# Shaping a nanobody against phosphoglycerate mutase

The target was phosphoglycerate mutase from Bdelloidea, possibly a single domain of it. The site lay mostly on helices and loops, where hydrophobic side chains sat among polar and charged ones. All structures and binding outcomes here were computed, not measured.

Target sequence: MTKSFSRVHCYFIRHGESEANIQNIYICGQSISCPLTSLGKEQAVLLGKRLKYENMKFDYFLCPTAIRAKQTADIVLEIMNIDTSKLIISNALLEQSQGLWEGMNRLECYTDEIMKKLDELHMEFSAPNGESIRMVQKRAITFLEFYIEQAKKQSIEENREISIVIFSHVHLIRAVLQYYLQSNPKYTWLIKQNNTAISEIVFNQYGISLVKVNDTGHLKFLMPESLEKKLI

Starting nanobody: QVQLVESGGGLVQAGGSLRLSCAASGFTFDNSLFAWFRRAPGKEREFVAYIFERTGTTEYTDSVKGRFTISRDHAKNTVSLQMNSLRPEDTAVYYCAKFDTEEFPGLRYWGQGTRVTVSA

This is the structural model for those sequences.
């Protein structure tokens, strides 16, 4: 049986630097109200300029409610002359919840005993009343596959490539990449995701390709080398 | 691959000073927290001080405030603890630690420790 041609690109983008990223003694978790720093806004501007220079076109724009991700998306879309009303907002794309640990001192939460549990449980570990990365994966994949399947149908019907951009957070992106690669859960935290980094998965009639992971090329062109190293 | 090696411990009289150093390697500048912990004989490891790499923000446990200073030297890739007005109760093995606070949650790297003995 001959498979119909289809090609769907998913571009995963971690938000720019947030106020929580620079006060990281305290566990942030799923915090919705934490905004970008001025540097985080600059990162988003550089990303937007890169995507515009590359003449990138997107058919779907997915974003969580967290202000840091929304601000990143708004800046990028504005630079690309795309109406921000095209953003589809979903809490399925929120960061891993850290439950009762949110706002607490990281040094007090991540004790030697807890680190041993992390080493044993990997993606199954969760803070009290929080989420494991496996739970994040389930909600993220359920949401994303609705749009990926819609995009595959559209790709066939319109005989063209369809592109989805997803603004989100570090652990959500790790969970999604682990899911599609079926990688060993114990290595999930090794998948680096810098602020505004791009990771790309392509779906076609033959399967799945991981095309990019943690691409920060836009940060290198307009930043001093010492500041560049801080961003990466 | 992250390696932390403490030095500068020793025997000192009460009221004296010591400077501990932690040579850090196996990483580039990142969003990490560096900390000093200590373990007195027969007790559990306790927090002493931290410095946040990106901002230079520091915090100290109450018993060492005003006496101890944590600092970071990016060029030499070291973390230091200047300990002044030492007391016998500061006697402990001091450990340097690096915390990956964002990309590798809860992961801590520990040095082997350096012994500090404060005699009366």
């Amino acid at each position: 049986m001959t498979k119909s041609f289809s090609r769907v690109h998913c571009y995963f983008i971690r938000h720019g630097e947030s106020e929580a990223n620079i006060q990281n003694i305290y566990i942030c978790g799923q915090s919705i109200s934490c905004p970008l720093t001025s540097l985080g806004k600059e990162q988003a501007v550089l990303l937007g300029k890169r995507l515009k220079y590359e003449n990138m076109k997107f058919d779907y724009f997915l974003c969580p409610t967290a202000i840091r991700a929304k601000q990143t998306a708004d800046i990028v879309l504005e630079i690309m002359n795309i109406d921000t009303s095209k953003l589809i907002i979903s809490n399925a794309l929120l960061e891993q919840s850290q439950g009762l640990w949110e706002g607490m001192n990281r040094l007090e939460c991540y004790t030697d005993e807890i680190m041993k549990k992390l080493d044993e449980l990997h993606m199954e570990f969760s803070a009290p009343n929080g989420e494991s990365i496996r739970m994040v994966q389930k909600r993220a994949i359920t949401f994303l596959e609705f749009y990926i399947e819609q995009a595959k149908k559209q790709s066939i019907e319109e005989n063209r490539e369809i592109s989805i951009v997803i603004f989100s957070h570090v652990h959500l992106i790790r969970a999604v990449l682990q899911y599609y690669l079926q990688s060993n859960p114990k290595y999930t935290w090794l998948i680096k995701q810098n602020n505004t980094a791009i990771s790309e998965i392509v779906f076609n009639q033959y399967g799945i390709s991981l095309v990019k992971v943690n691409d920060t090329g836009h940060l290198k062109f307009l930043m001093p080398e010492s500041l560049e190293k801080k961003l990466i | 691959q992250v390696q932390l090696v403490e030095s500068g411990g020793g025997l000192v009289q009460a009221g004296g000073s010591l400077r501990l150093s932690c040579a850090a390697s196996g990483f580039t500048f990142d969003n990490s927290l560096f900390a000093w912990f200590r373990r007195a004989p027969g007790k559990e490891r306790e927090f002493v001080a931290y410095i946040f790499e990106r901002t230079g923000t520091t915090e100290y446990t109450d018993s060492v405030k005003g006496r101890f200073t944590i600092s970071r030297d990016h060029a030499k890739n070291t973390v230091s603890l200047q300990m002044n007005s030492l007391r016998p109760e500061d006697t402990a093995v001091y450990y340097c630690a690096k915390f990956d606070t964002e990309e590798f949650p809860g992961l801590r790297y520990w040095g082997q420790g350096t012994r500090v003995t404060v005699s009366a």

Numbering runs sequentially along each chain and follows no antibody scheme. Each trial modified the incumbent, the best design up to that point.

## The CDR1 edge

The first trial put glutamine in place of the binder's Phe29, which rested against target Lys230. In this variant, predicted recognition of the target was about the same, and the starting design remained the incumbent. Gln29 found no lasting partner, while binder Arg39 gained a salt bridge to target Asp112. The aromatic contact was probably dispensable, or its loss was offset elsewhere.

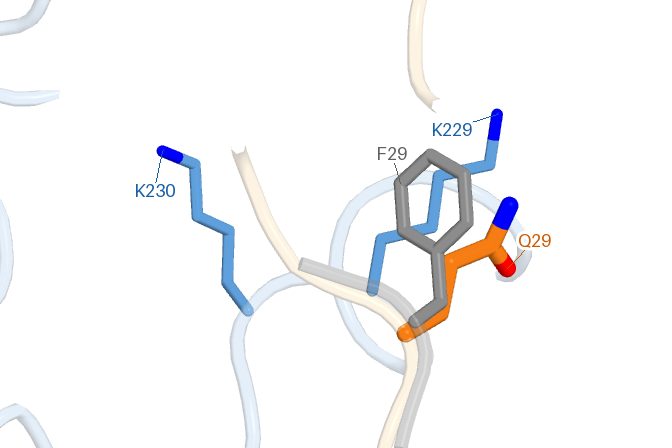
Glutamine in place of Phe29 near target Lys229 and Lys230, with the old side chain gray, the new one orange and target residues blue. These views use one predicted model apiece and draw its polar contacts as dashes; only those that persist from model to model count as bonds in the text.

## The CDR3 loop

Next came tyrosine in place of Glu103 and threonine in place of Gly106. The glutamate had only grazed target Arg174, Trp189 and Lys192, as the glycine had target Tyr110 and Met115. With this pair, the modelled interaction was greatly reinforced, and the variant became the incumbent.

Tyr103 lay against target Leu190 and Lys192, and Thr106 against target Trp189. The binder shifted, giving up CDR1 contacts while its Phe104 reached target Arg106. Better coverage of a hydrophobic patch probably helped, though neither mutation was tested alone.

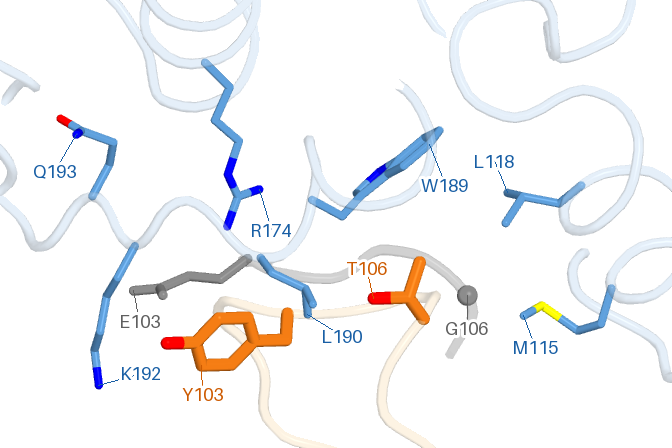
Tyrosine in place of Glu103 and threonine in place of Gly106, with target Trp189, Leu190 and Lys192.

The third trial put isoleucine in place of Pro105, which nestled against target Tyr110, Met115 and Leu118. The prediction placed it below the incumbent, so proline stayed. Ile105 traded target Met115 for Trp189, and the backbone of binder Glu102 lost its hydrogen bond to target Arg174. Proline restricts the backbone, and it may have held a loop shape that isoleucine could not.

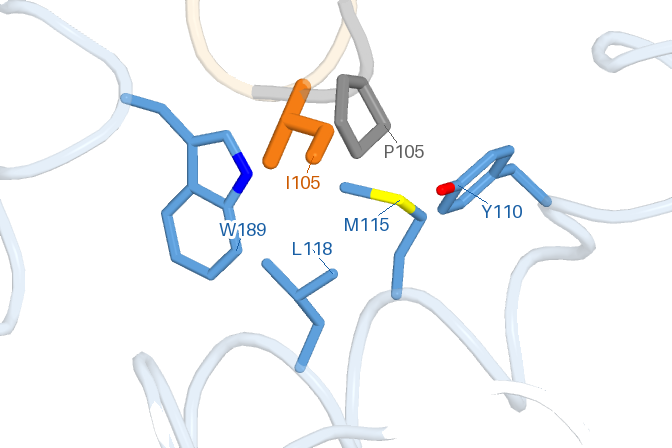
Isoleucine in place of Pro105, with target Tyr110, Met115, Leu118 and Trp189.

Isoleucine was then tried in place of Thr101, which touched target Asn24. With this mutation, predicted binding was stronger than for the incumbent, and it was carried forward. Ile101 kept that contact and also reached target Arg106. Both threonine and isoleucine branch close to the backbone, but the larger, nonpolar isoleucine probably fitted better against the arginine's hydrocarbon stem.

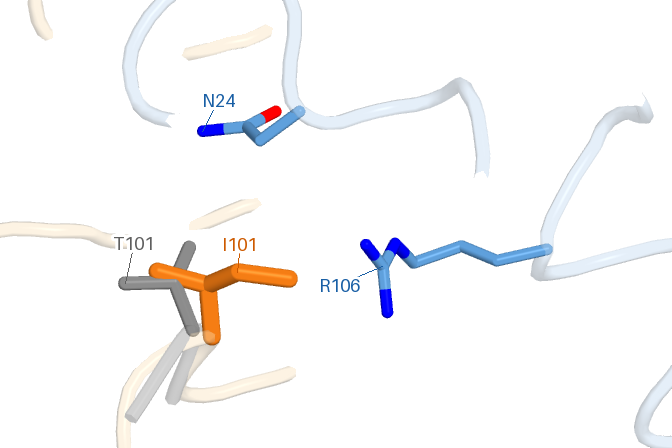
Isoleucine in place of Thr101, with target Asn24 and Arg106.

## CDR3 and its neighbouring loops

The fifth trial combined serine in place of Asp30 in CDR1, leucine in place of Phe52 in CDR2 and isoleucine in place of Pro105. Asp30 had skimmed target Ile232, and Phe52 had leaned on target Ile22 and Asn24. In this incumbent, Pro105 touched target Tyr110, Met115, Leu118 and Trp189. The variant was predicted to be a worse binder and was dropped.

The pose moved, with Ser30 brushing target Lys229, Leu52 settling on target Gln23 and Ile105 missing target Met115. Binder Ile101 also lost its packing, suggesting a disturbance beyond the mutated positions.

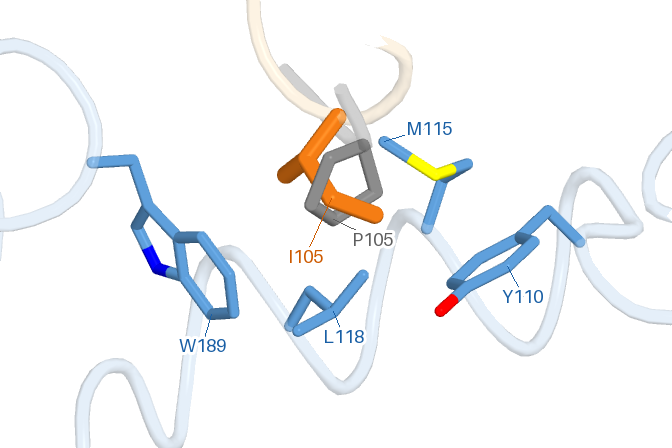
Isoleucine in place of Pro105, beside target Tyr110, Met115, Leu118 and Trp189.

The next trial again had leucine in place of Phe52 and isoleucine in place of Pro105, now with methionine in place of Phe99, a CDR3 residue lying on target Leu107. In this variant, predicted recognition was far poorer, and the incumbent stood. Met99 preserved its contact, but Leu52 scarcely reached target Asn24, Ile105 lacked target Met115, and binder Tyr103 came off target Leu190. Looser packing across both loops was a plausible cause.

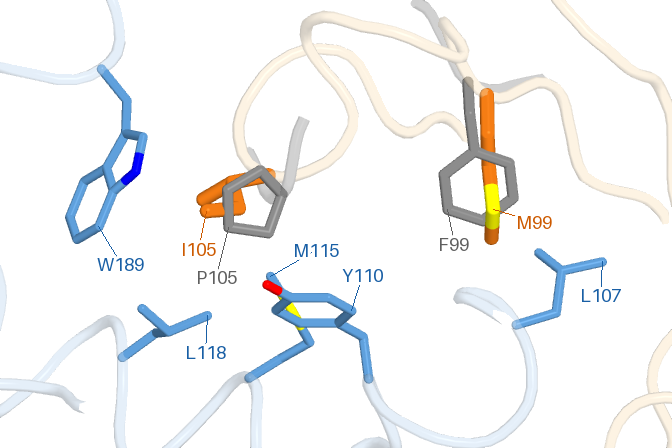
Isoleucine in place of Pro105 and methionine in place of Phe99, with target Leu107, Tyr110, Met115 and Trp189.

The seventh trial joined the same Leu52 and Ile105 mutations to asparagine in place of Thr57, a CDR2 residue with no stable partner. The combination undermined the modelled interaction and was not kept. Neither Leu52 nor Asn57 held on to the target, and Ile105 again missed target Met115. Leucine may have lacked the reach of the phenylalanine ring, but its effect could not be separated from the others.

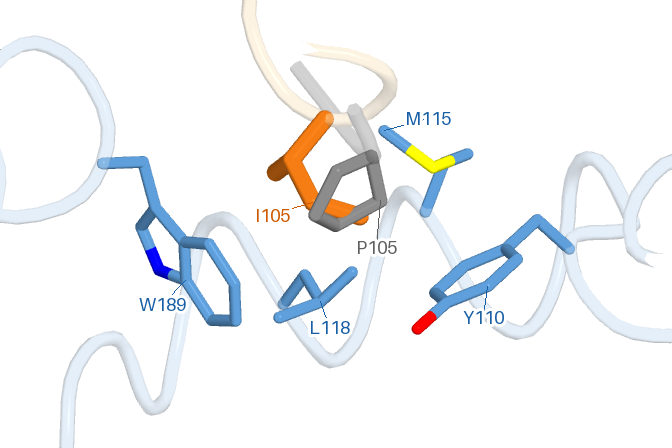
Isoleucine in place of Pro105, shown with target Tyr110, Met115, Leu118 and Trp189.

Isoleucine in place of Pro105 was then retried alone, at the same hydrophobic patch but with Ile101 now present. The calculation placed it far below the incumbent, which was retained. Ile105 lost target Met115, binder Ile101 lost target Arg106, and binder Phe52 lost target Asn24. New hydrogen bonds elsewhere apparently did not compensate. Replacing proline was thus enough to hurt the prediction, a reason for caution in blaming the mutations that had accompanied it.

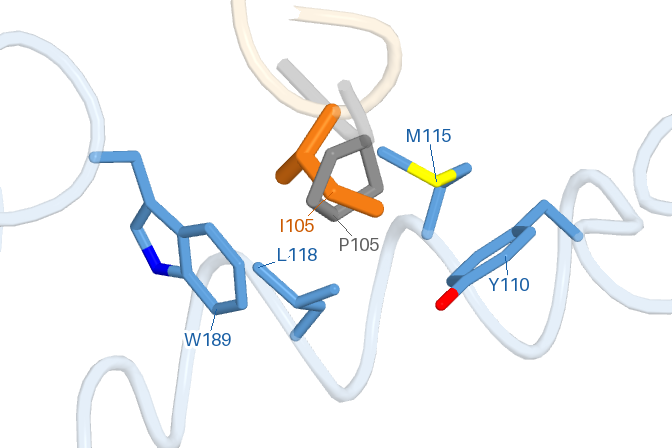
Target Tyr110, Met115, Leu118 and Trp189 around isoleucine in place of binder Pro105.

The ninth trial used arginine in place of Leu33, phenylalanine in place of Tyr103 and isoleucine in place of Pro105. Leu33, in CDR1, had hardly met target Asn24, while Tyr103 had covered target Leu190 and Lys192. With these mutations, expected binding was weaker than for the incumbent, and none was kept.

Arg33 pressed on target Asn24, which binder Phe52 released. Phe103 added target Trp189, and Ile105 retained all of proline's partners. The contacts did not readily explain the decline.

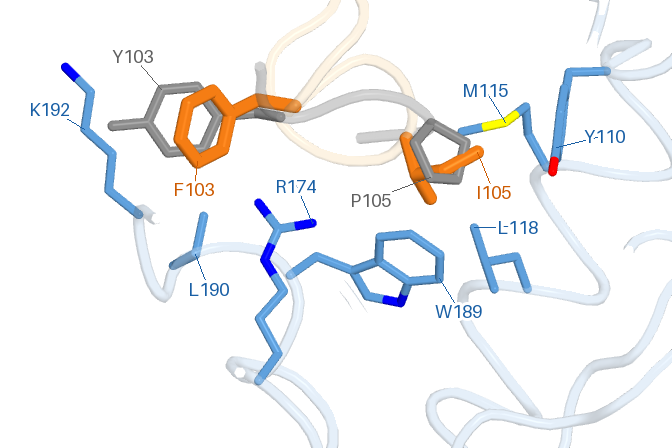
Isoleucine in place of Pro105 and phenylalanine in place of Tyr103, with target Met115, Trp189, Leu190 and Lys192.

Another trial paired asparagine in place of the unengaged Thr57 with isoleucine in place of Pro105 on its hydrophobic patch. The prediction marked this as a worse binder, leaving the incumbent unchanged. Asn57 only brushed target Gln23, Ile105 lost target Met115, and the backbone bond to target Arg174 disappeared. This resembled the third trial and was consistent with an altered CDR3 shape.

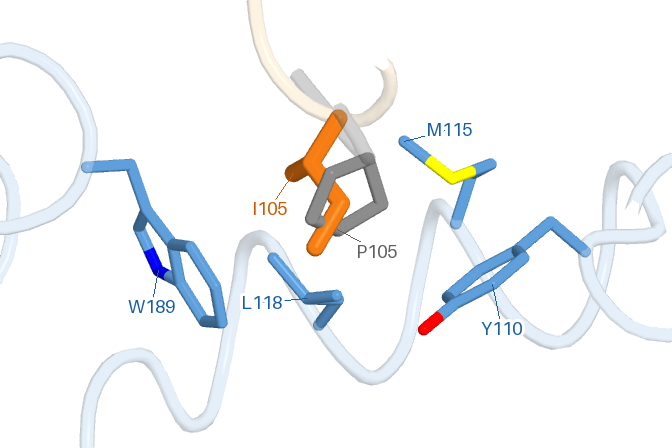
Isoleucine in place of Pro105, near target Tyr110, Met115, Leu118 and Trp189.

## Polar contacts and the hydrophobic patch

The eleventh trial brought together asparagine in place of Thr57, methionine in place of Phe99 and aspartate in place of Glu102. Thr57 had no steady partner and Phe99 touched target Leu107. Glu102 made a salt bridge with target Lys192 and, through its backbone, a hydrogen bond to target Arg174. In this variant, predicted recognition was better, and it became the incumbent.

Asn57 hydrogen-bonded to the backbone of target Ile22, and Met99 stayed on target Leu107. Asp102 kept the backbone bond and rested against target Lys192 without the salt bridge. The new CDR2 bond or the shorter acid may have improved the fit, but the gain belonged to the set.

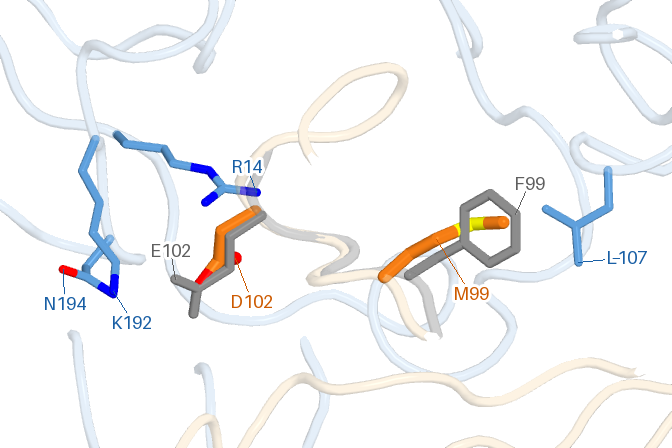
Aspartate in place of Glu102 and methionine in place of Phe99, with target Arg14, Leu107, Lys192 and Asn194.

Arginine was next put in place of both Asn57, which bonded to target Ile22, and Pro105, which now touched target Tyr110, Met115 and Trp189. These mutations severely undermined the modelled interaction and were discarded.

Arg57 lost the hydrogen bond and merely skimmed target Gln23 and Tyr26. Arg105 left target Tyr110, although it gained a salt bridge with target Asp119 and a hydrogen bond to the backbone of target Leu118. Binder Tyr50 and Phe52 both let go of target Asn24. The new polar bonds probably could not repay the loss of proline and the CDR2 contacts.

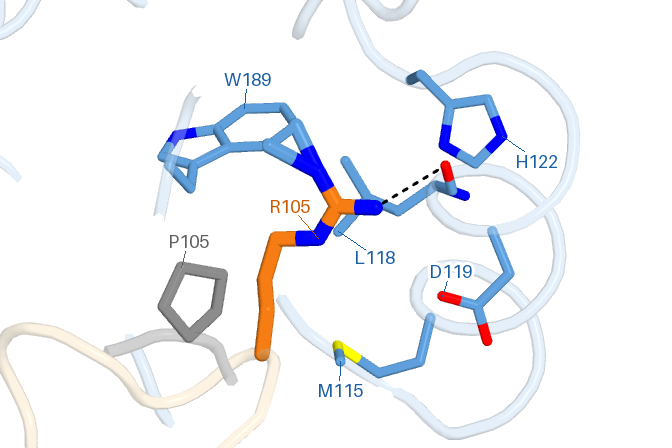
Arginine in place of Pro105, with the old binder laid onto the new pose, near target Met115, Leu118, Asp119 and Trp189.

The thirteenth trial restored starting residues: threonine in place of both Asn57 and Ile101, and glutamate in place of Asp102. On the target, Asn57 had engaged Ile22, Ile101 had touched Asn24 and Arg106, and Asp102 had met Arg174 and Lys192. The prediction placed this variant far below the incumbent, so it was set aside.

Thr57 had no lasting contact, Thr101 kept isoleucine's partners, and Glu102 formed a salt bridge with target Arg14. The pose shifted, and binder framework residue Phe47 left target Asn105 and Glu108. Met99 was still present, suggesting that it could not sustain the earlier gains by itself.

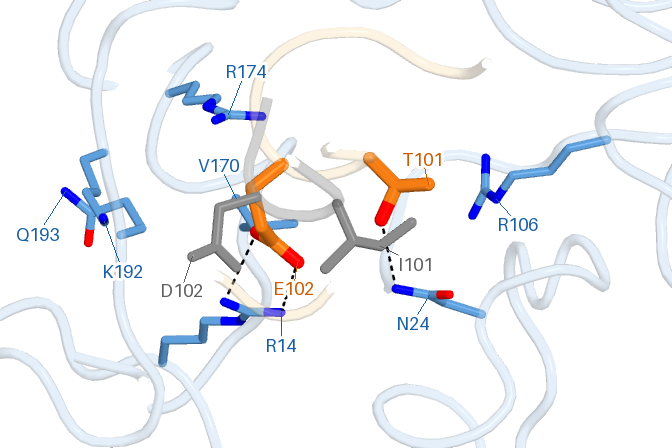
Glutamate in place of Asp102 and threonine in place of Ile101, with target Arg14, Asn24, Arg106, Arg174 and Lys192.

Then came methionine in place of Asp30, serine in place of Phe52 and isoleucine in place of Pro105. Asp30 had been free of stable contacts, Phe52 had lain on target Asn24, and Pro105 on target Tyr110, Met115 and Trp189. With these mutations, predicted binding was far weaker than for the incumbent, which stayed.

Met30 reached target Lys230, but Ser52 hardly met target Asn24 and Ile105 exchanged target Tyr110 for Leu118. Binder Tyr50 and Asn57 lost their hydrogen bonds. An added contact at the edge probably could not offset disruption of CDR2 and CDR3.

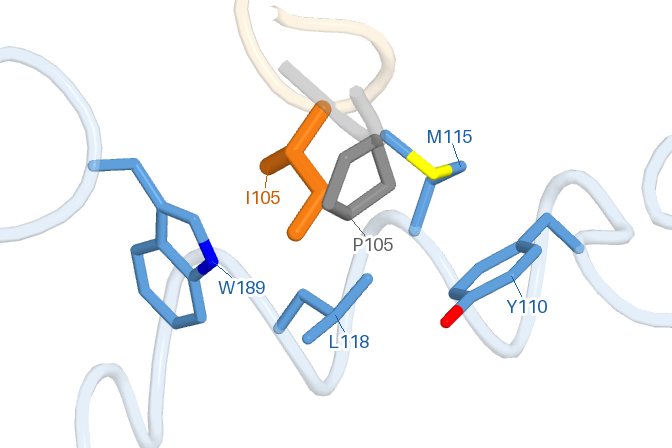
Isoleucine in place of Pro105, alongside target Tyr110, Met115, Leu118 and Trp189.

## The whole interface

The best design came from the eleventh trial and carried Asn57, Met99, Ile101, Asp102, Tyr103 and Thr106. It was predicted to bind far better than the starting nanobody, and its interface was modelled with confidence.

Final sequence: QVQLVESGGGLVQAGGSLRLSCAASGFTFDNSLFAWFRRAPGKEREFVAYIFERTGNTEYTDSVKGRFTISRDHAKNTVSLQMNSLRPEDTAVYYCAKMDIDYFPTLRYWGQGTRVTVSA

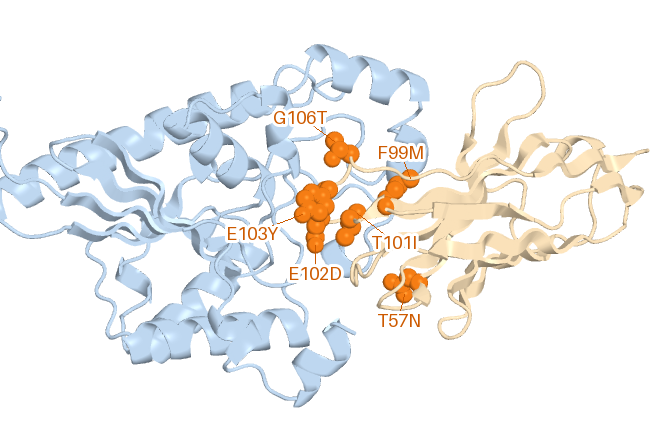
The final complex, with the target pale blue, the binder pale orange and side chains that differ from the start as orange spheres.

The predictions favored a CDR3 that laid nonpolar surface against the target. Tyr103 and Thr106, introduced together, covered target Trp189, Leu190 and Lys192. Single mutations gave the clearest evidence, supporting hydrophobic Ile101 beside target Asn24 and Arg106, and rigid Pro105 against target Tyr110, Met115 and Trp189.

Around that core, the favored binder had an amide at position 57 for the backbone of target Ile22, a hydrophobic residue at 99 for target Leu107 and a short acid at 102, choices supported only as a group. It also retained aromatic Phe47, Tyr50 and Phe52, and salt bridges from Arg45 and Arg54 to target Asp112 and Glu17, respectively. CDR1 appeared to contribute little.

Above all, the predictions argued against isoleucine in place of Pro105. Arginine at 57 or 105 and smaller residues at 52 also fared poorly, though only tested in combinations. Extra salt bridges did not rescue predicted binding when the surrounding fit was disturbed.